Biochemist: The target is an FeS cluster biogenesis domain-containing protein from Paenibacillus: MKLSVDKHAAELYIREMGLAAGDALRIFVRLGGCGSVQPGLSLGIMKEVPRDPGIEQVVEGVRFYMEKDNLWYLDNRDLYVRYDGSEDDVYFDVQ

The starting binder is a nanobody: QVQLQESGGGLVQAGGSLRLSCAASGNIDGIEARGWYRQAPGKERELVAGISDDGQTNYADSVKGRFTISRDNAKNTVYLQMNSLKPEDTAVYYCAVEKRLSRFSNIYMLYWGQGTQVTVSS

The two are predicted to dock like this:
Amino acid sequence: MKLSVDKHAAELYIREMGLAAGDALRIFVRLGGCGSVQPGLSLGIMKEVPRDPGIEQVVEGVRFYMEKDNLWYLDNRDLYVRYDGSEDDVYFDVQ
Amino acid sequence: QVQLQESGGGLVQAGGSLRLSCAASGNIDGIEARGWYRQAPGKERELVAGISDDGQTNYADSVKGRFTISRDNAKNTVYLQMNSLKPEDTAVYYCAVEKRLSRFSNIYMLYWGQGTQVTVSS
């Protein structure tokens, strides 16, 4: 079970959120939304200091991570943060 | 900035019921989901129940069939009806809301209440 963040996706978040090197982004299980792995649940991202990270990757100086208490959502699969160049947007892909 | 005020906690005997309330105020535009977490002493905070703007609900397995989440959009309030309470439900219960911050997908801010104690005695 790993986290893989596309460089272009990371650049989008840095630009949109005004991030600096050393900042951390939490990928978290939302309270709602249209989920791909667990019905009625989805993933979001927010700026937050890590508490107890389970999986993580540093890309472009920013620490992307998911807390241990959210890893159940992945059902032992890998999380990819992908960039869609045609939409200039990011999406989460669990495989 | 969103401010959350929980109420309805307390001490109750096993098998009893409580209803938690959480009113949201401040800049509430962009809230897309609301819910409840709980944290018992020495344990990690866990999701209890959530409700999205379209009305979809979700529950932790440990509370399914016993707890019901609902909302009153006119009052910007979310409720947790807790029935058939067990001692293992003892925890501080936190209201939370998810506010969308960007036109890009998936960027949110999570706001928390201060918590309300629920204690279930044998």
């Amino acid at each position: 079970m790993k986290l893989s963040v596309d460089k272009h996706a990371a650049e989008l978040y840095i630009r949109e959120m005004g991030l600096a090197a050393g900042d951390a982004l939490r990928i978290f299980v939302r309270l709602g939304g249209c989920g791909s792995v667990q019905p009625g649940l989805s993933l979001g991202i927010m700026k937050e200091v890590p508490r107890d990270p389970g999986i993580e990757q540093v890309v472009e100086g920013v620490r992307f991570y998911m807390e241990k208490d959210n890893l159940w959502y992945l059902d032992n699969r890998d999380l990819y943060v992908r960039y869609d160049g045609s939409e200039d947007d990011v999406y989460f892909d669990v495989q | 900035q969103v401010q959350l005020q929980e109420s309805g906690g307390g001490l109750v005997q096993a098998g009893g019921s409580l209803r938690l309330s959480c009113a949201a105020s401040g800049n509430i535009d962009g809230i897309e989901a609301r819910g409840w977490y709980r944290q018992a002493p020495g344990k990690e905070r866990e999701l209890v129940a959530g409700i999205s703007d379209d009305g979809q609900t979700n529950y932790a397995d440990s509370v399914k069939g016993r707890f019901t989440i609902s909302r009153d959009n006119a009052k910007n309030t979310v409720y947790l009806q807790m029935n058939s309470l067990k001692p293992e439900d003892t925890a501080v219960y936190y209201c939370a809301v998810e506010k969308r911050l960007s036109r890009f997908s998936n960027i949110y801010m999570l706001y928390w209440g201060q918590g309300t104690q629920v204690t279930v005695s044998s």

Where do they meet?

Structural biologist: Every structure and outcome here is predicted, and none is measured. Numbering runs sequentially along each chain, without antibody conventions. The nanobody's CDR3 lies across the target's helix at Tyr13 and Glu16 and its strands at Phe28, Ile45 and Phe92. CDR1, CDR2 and the framework gather around the target's loop at Arg30 and Leu31.

Biochemist: Take G35A+Y108G. The binder's Gly35 grazes target Leu31, while Tyr108 rests on Phe28, Arg30 and Gly44 and hydrogen-bonds to Arg30 and the Ile45 backbone. Does this help or harm binding?

Structural biologist: It is predicted to harm it severely, and no reliable pose emerges. Losing the ring is a plausible cause, though the two substitutions cannot be separated.

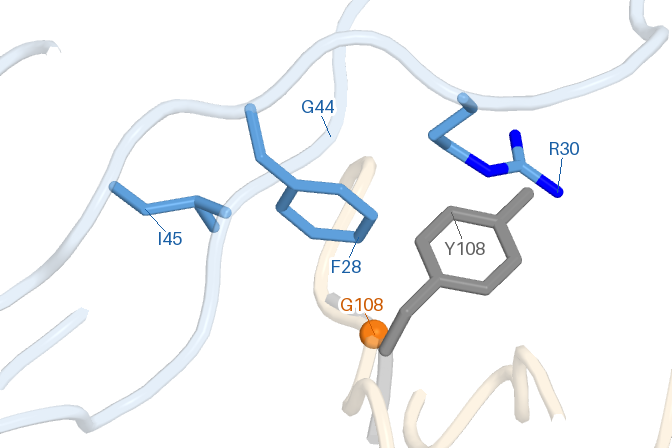
Y108G beside target Phe28, Arg30, Gly44 and Ile45, with the old side chain gray, the new one orange and target residues blue. Here and below, any dashes link polar atoms that lie close in one sampled model; the discussion ignores those that don't recur across predictions.

Biochemist: Ile51, in CDR2, only brushes target Leu31. Would you expect I51P to destabilise the complex?

Structural biologist: Yes, greatly. Proline skims Leu31 and Gly32, but the pose shifts, breaking the salt bridge from the binder's Glu32 to Arg30 and Asn58's bond to Leu31. Proline probably distorts the backbone supporting CDR2.

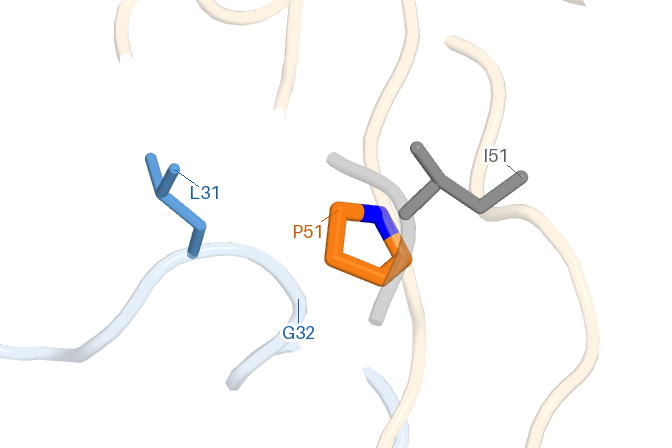
I51P near target Leu31 and Gly32.

Biochemist: Phe104, in CDR3, lies against target Leu12 and Glu16. Does F104L impair binding?

Structural biologist: No, predicted binding improves. Leucine keeps both contacts and adds Tyr13 and Asp89, while the binder's Arg103 gains a salt bridge to Asp88, although Glu32 loses its own. The smaller side chain may settle better against the helix. This becomes the parent sequence.

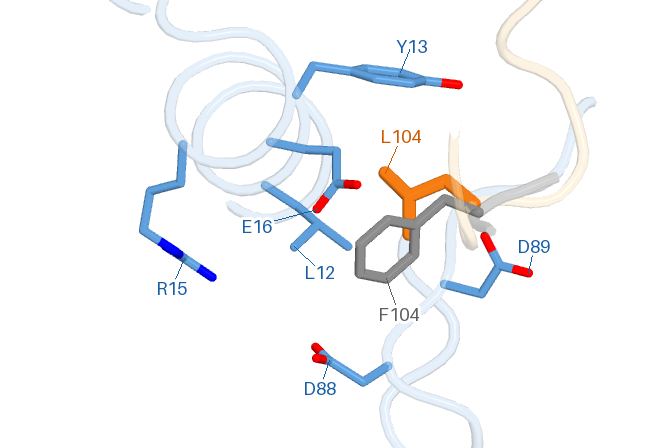
F104L among target Leu12, Tyr13, Glu16 and Asp89.

Biochemist: Ser105 hydrogen-bonds to target Asp89 through side chain and backbone, and Leu110 leans on Met46. Would S105A+L110T tighten or loosen the grip?

Structural biologist: Loosen it, in the model. Alanine meets Tyr13 and Val90 but has no hydroxyl for Asp89, and threonine hardly reaches Met46. Either loss could matter, and the binder's Glu98 also loses its salt bridge to Arg30.

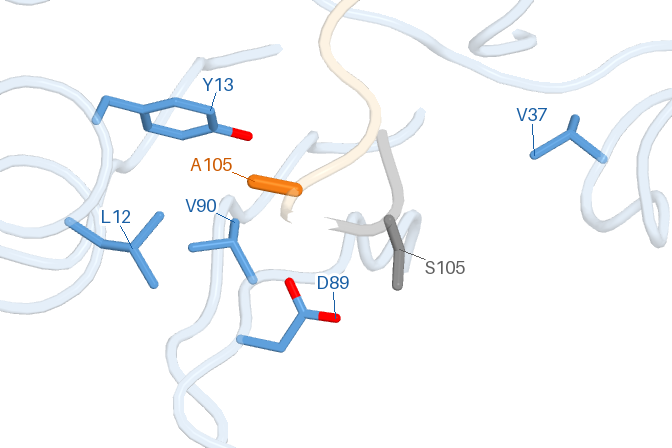
S105A beside target Tyr13, Asp89 and Val90.

Biochemist: Next is E98D+N106T. Glu98 pairs with target Arg30, touches Leu31 and bonds to its backbone. Asn106 sits on Phe92 and bonds to Tyr13 and the backbones of Ile45 and Val90. Help or harm?

Structural biologist: Help, by prediction. Aspartate keeps the salt bridge and backbone bond, and threonine keeps everything but the Val90 bond. The binder's Glu32 regains Arg30, and Gln56 reaches Gly40. Shorter side chains may allow closer seating, but neither can take sole credit. Both enter the parent sequence.

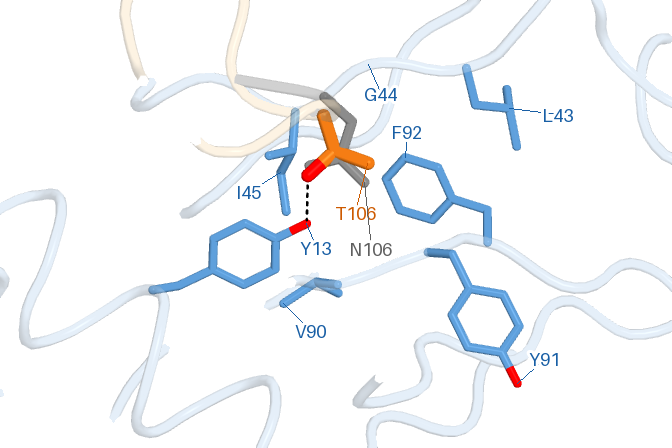
N106T among target Tyr13, Ile45, Val90 and Phe92.

Biochemist: S105N+T106I replaces the serine bonded to target Asp89 and the threonine contacting Tyr13, Ile45 and Phe92. Is the complex likely to be destabilised?

Structural biologist: Yes, strongly so in the model. Asn105 finds no lasting contact. Ile106 keeps the Ile45 backbone bond and nestles against Tyr13, Val90 and Phe92, but cannot hydrogen-bond to Tyr13. This stretch seems to prefer small hydroxyl-bearing residues.

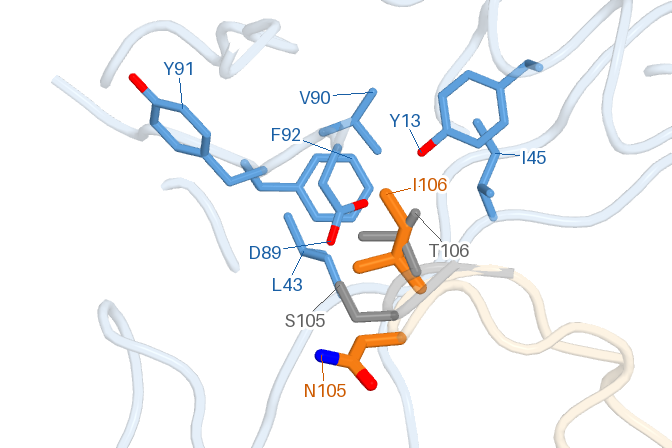
S105N+T106I near target Tyr13, Ile45, Asp89 and Phe92.

Biochemist: Asp98 holds target Arg30 and the Leu31 backbone, and Ile107 covers Tyr13, Glu16 and Met17. Does D98N+I107T impair binding?

Structural biologist: Yes, predicted binding is badly impaired. Asparagine keeps the backbone bond but cannot form a salt bridge, and Glu32's bridge goes too. Threonine trades Glu16 for Ile45 and brings a polar group to a largely hydrophobic patch. Both may contribute.

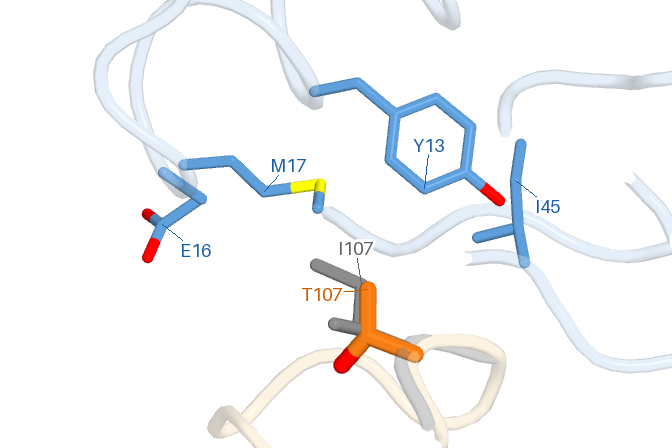
I107T against target Tyr13, Glu16, Met17 and Ile45.

Biochemist: E32Y+D98Y replaces both binder acids paired with target Arg30. Tighter or looser?

Structural biologist: Much looser, as modelled. Tyr32 hydrogen-bonds to Arg30 and the Leu31 backbone, and Tyr98 lies on Phe28, Arg30 and Leu31. These contacts apparently cannot replace the charge pairing. We keep the parent sequence.

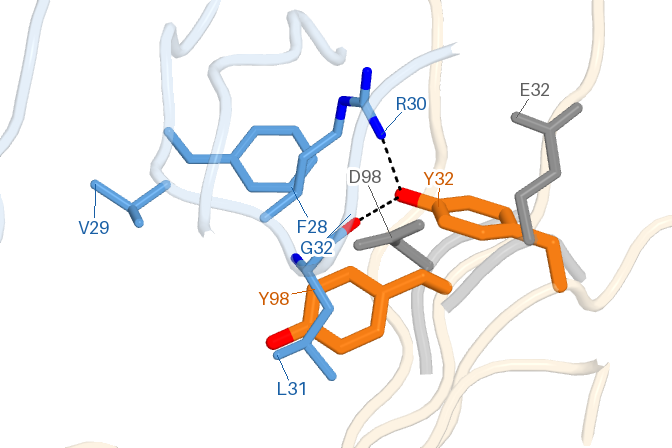
E32Y+D98Y around target Phe28, Arg30 and Leu31.

Biochemist: Asn58, in CDR2, bonds to the backbones of target Leu31 and Gly40 and touches Leu41. Does N58M help or harm?

Structural biologist: It harms predicted binding. Methionine retains only the Leu41 contact. The amide probably matters because it satisfies exposed backbone groups on two target loops.

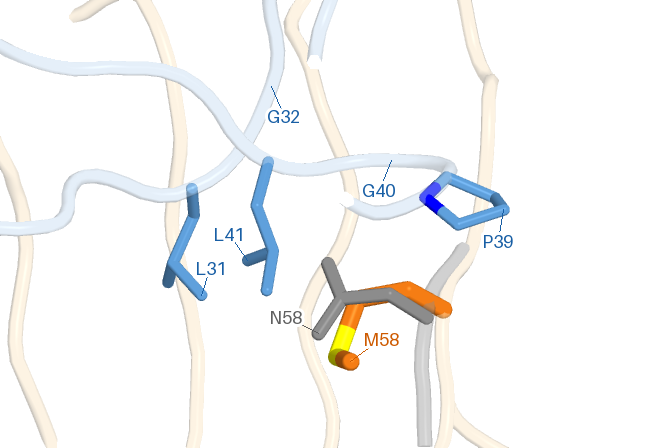
N58M beside target Leu31, Gly40 and Leu41.

Biochemist: Gly50, in CDR2, is just within reach of target Leu31, and Thr106 still contacts Tyr13, Ile45 and Phe92. Would you expect G50L+T106G to destabilise the complex?

Structural biologist: Yes, markedly. Leucine presses on Leu31, but the binder's Asn58 loses both backbone bonds, perhaps through crowding. Gly106 keeps only its Ile45 backbone bond, giving up Tyr13 and Phe92.

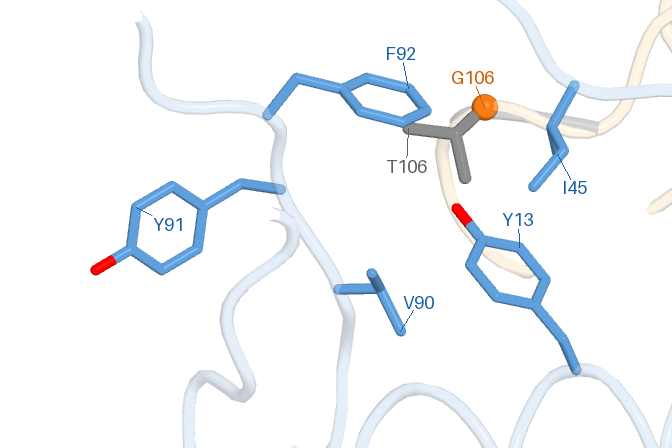
T106G near target Tyr13, Ile45 and Phe92.

Biochemist: Arg103 has a salt bridge and a hydrogen bond to target Asp88, and Met109 touches Met46. Does R103G+M109S impair binding?

Structural biologist: No, predicted binding stays about level. Glycine merely grazes Glu16, and serine grazes Met46. The lost contacts appear dispensable; an exposed salt bridge often earns little because water competes for both partners. The parent sequence stays.

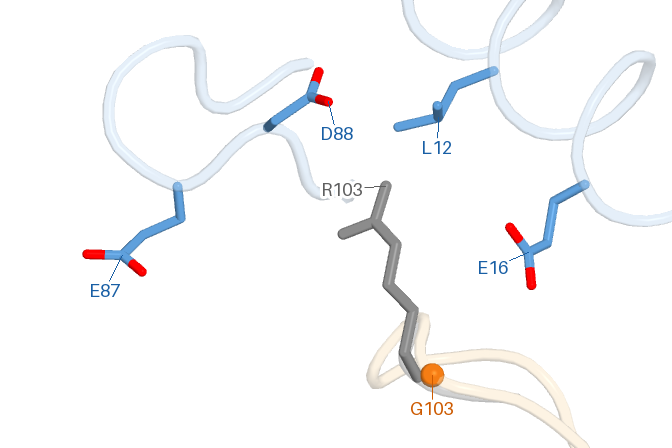
R103G near target Glu16 and Asp88.

Biochemist: Ala96 scarcely meets target Leu31, whereas Leu104 contacts Leu12, Tyr13, Glu16 and Asp89. What does A96M+L104I do to the grip?

Structural biologist: It is expected to loosen it. Methionine adds no real contact, and isoleucine loses Tyr13 and Asp89. Branching next to the backbone may fit poorly here, though Met96 could share the blame.

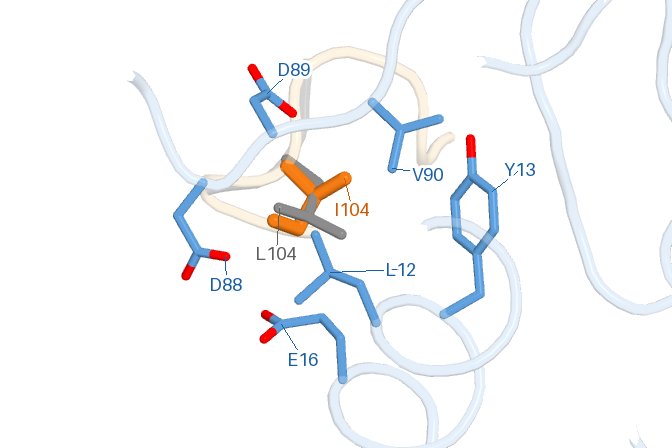
L104I beside target Leu12, Tyr13, Glu16 and Asp89.

Biochemist: Tyr108 rests on target Phe28 and Arg30 and bonds to Arg30 and the Ile45 backbone. Met109 lies on Met46. Tell me plainly whether Y108F+M109T helps or harms.

Structural biologist: It helps, according to the prediction. Phenylalanine keeps the packing and backbone bond without the hydrogen bond to Arg30, and threonine only skims Met46. The contacts do not explain the gain, but the hydroxyl seems unnecessary. This is now the parent sequence.

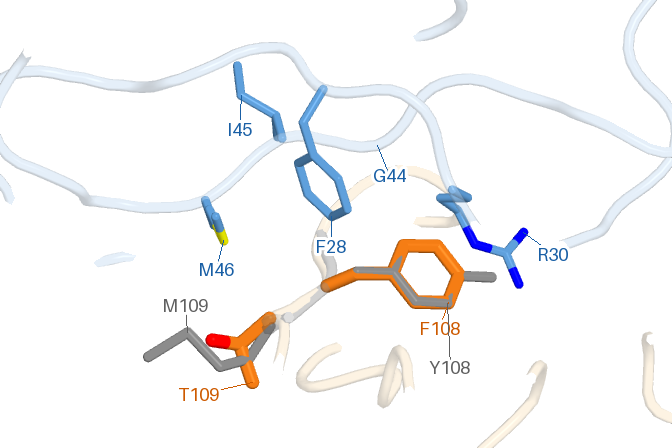
Y108F+M109T beside target Phe28, Arg30, Ile45 and Met46.

Biochemist: Gln56, in CDR2, touches target Gly40, and Phe108 has the contacts you just described. Would Q56N+F108M destabilise the complex?

Structural biologist: Yes, it likely would. The shorter Asn56 loses steady contact with the target. Methionine keeps the same partners as phenylalanine, but a flexible chain may cover them less well than a flat ring.

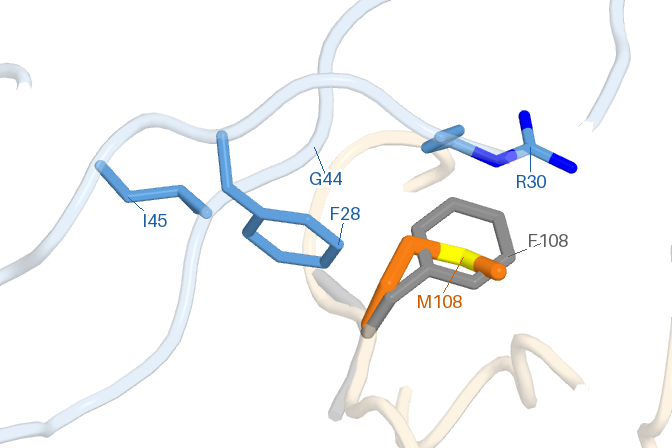
F108M against target Phe28, Arg30 and Ile45.

Biochemist: Does F108G alone, removing the ring from target Phe28 and Arg30, impair binding?

Structural biologist: Yes, the predicted loss is large. The Ile45 backbone bond survives, but the packing vanishes, and the binder's Leu110 moves from Met46 to Leu31. With just one substitution, this points directly to a need for bulk at 108.

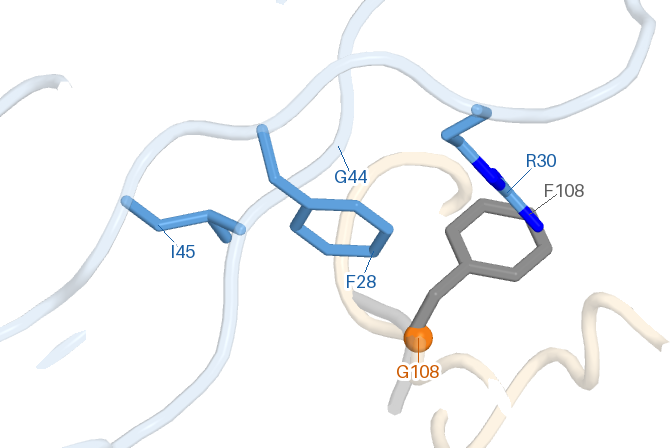
F108G near target Phe28, Arg30 and Ile45.

Biochemist: Asp98 holds target Arg30 and the Leu31 backbone, and Thr106 contacts Tyr13, Ile45 and Phe92. Would D98E+T106H tighten or loosen the grip?

Structural biologist: Loosen it, in the prediction. Glutamate keeps the salt bridge and backbone bond. Histidine keeps Ile45 and Phe92 but bonds to the Leu43 backbone instead of Tyr13. That switch, or the extra bulk at either position, may be responsible.

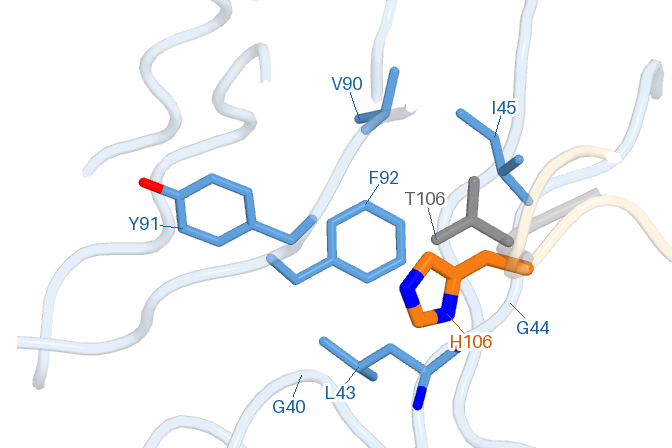
T106H among target Leu43, Ile45 and Phe92.

Biochemist: Which design comes out best overall?

Structural biologist: The one carrying E98D+F104L+N106T+Y108F+M109T, all in CDR3. It is predicted to bind far better than the start, and its interface is modelled with confidence. Its sequence is: QVQLQESGGGLVQAGGSLRLSCAASGNIDGIEARGWYRQAPGKERELVAGISDDGQTNYADSVKGRFTISRDNAKNTVYLQMNSLKPEDTAVYYCAVDKRLSRLSTIFTLYWGQGTQVTVSS

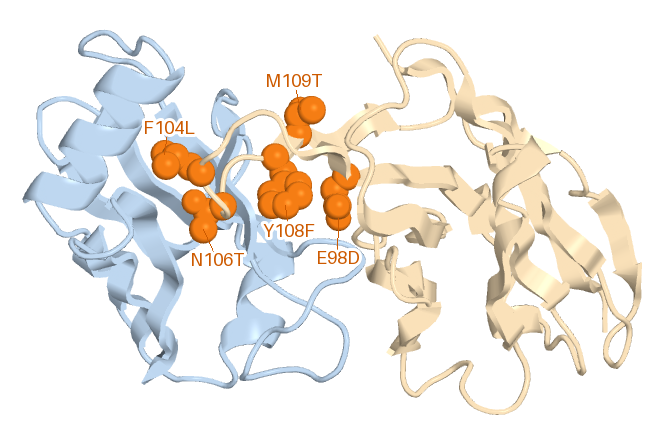
The final complex, with the target pale blue, the binder pale orange and side chains that differ from the start as orange spheres.

Biochemist: So what does this target want from a binder?

Structural biologist: The predictions favor acids at binder positions 32 and 98 for target Arg30, and Asn58 for the loop backbones at Leu31 and Gly40. Along the target's helix they favor Leu104 and a hydrophobic Ile107. Between those two, small hydroxyl-bearing residues do best: Ser105 for Asp89 and Thr106 for Tyr13. Position 108 wants an aromatic ring on Phe28 and Arg30, while the backbones of 106 and 108 pair with Ile45. Positions 103 and 109 seem tolerant.

The clearest things to avoid are proline at 51, methionine at 58 and glycine at 108. The predictions also weigh against neutralising the acids or enlarging positions 50 and 106, though that evidence comes from paired substitutions.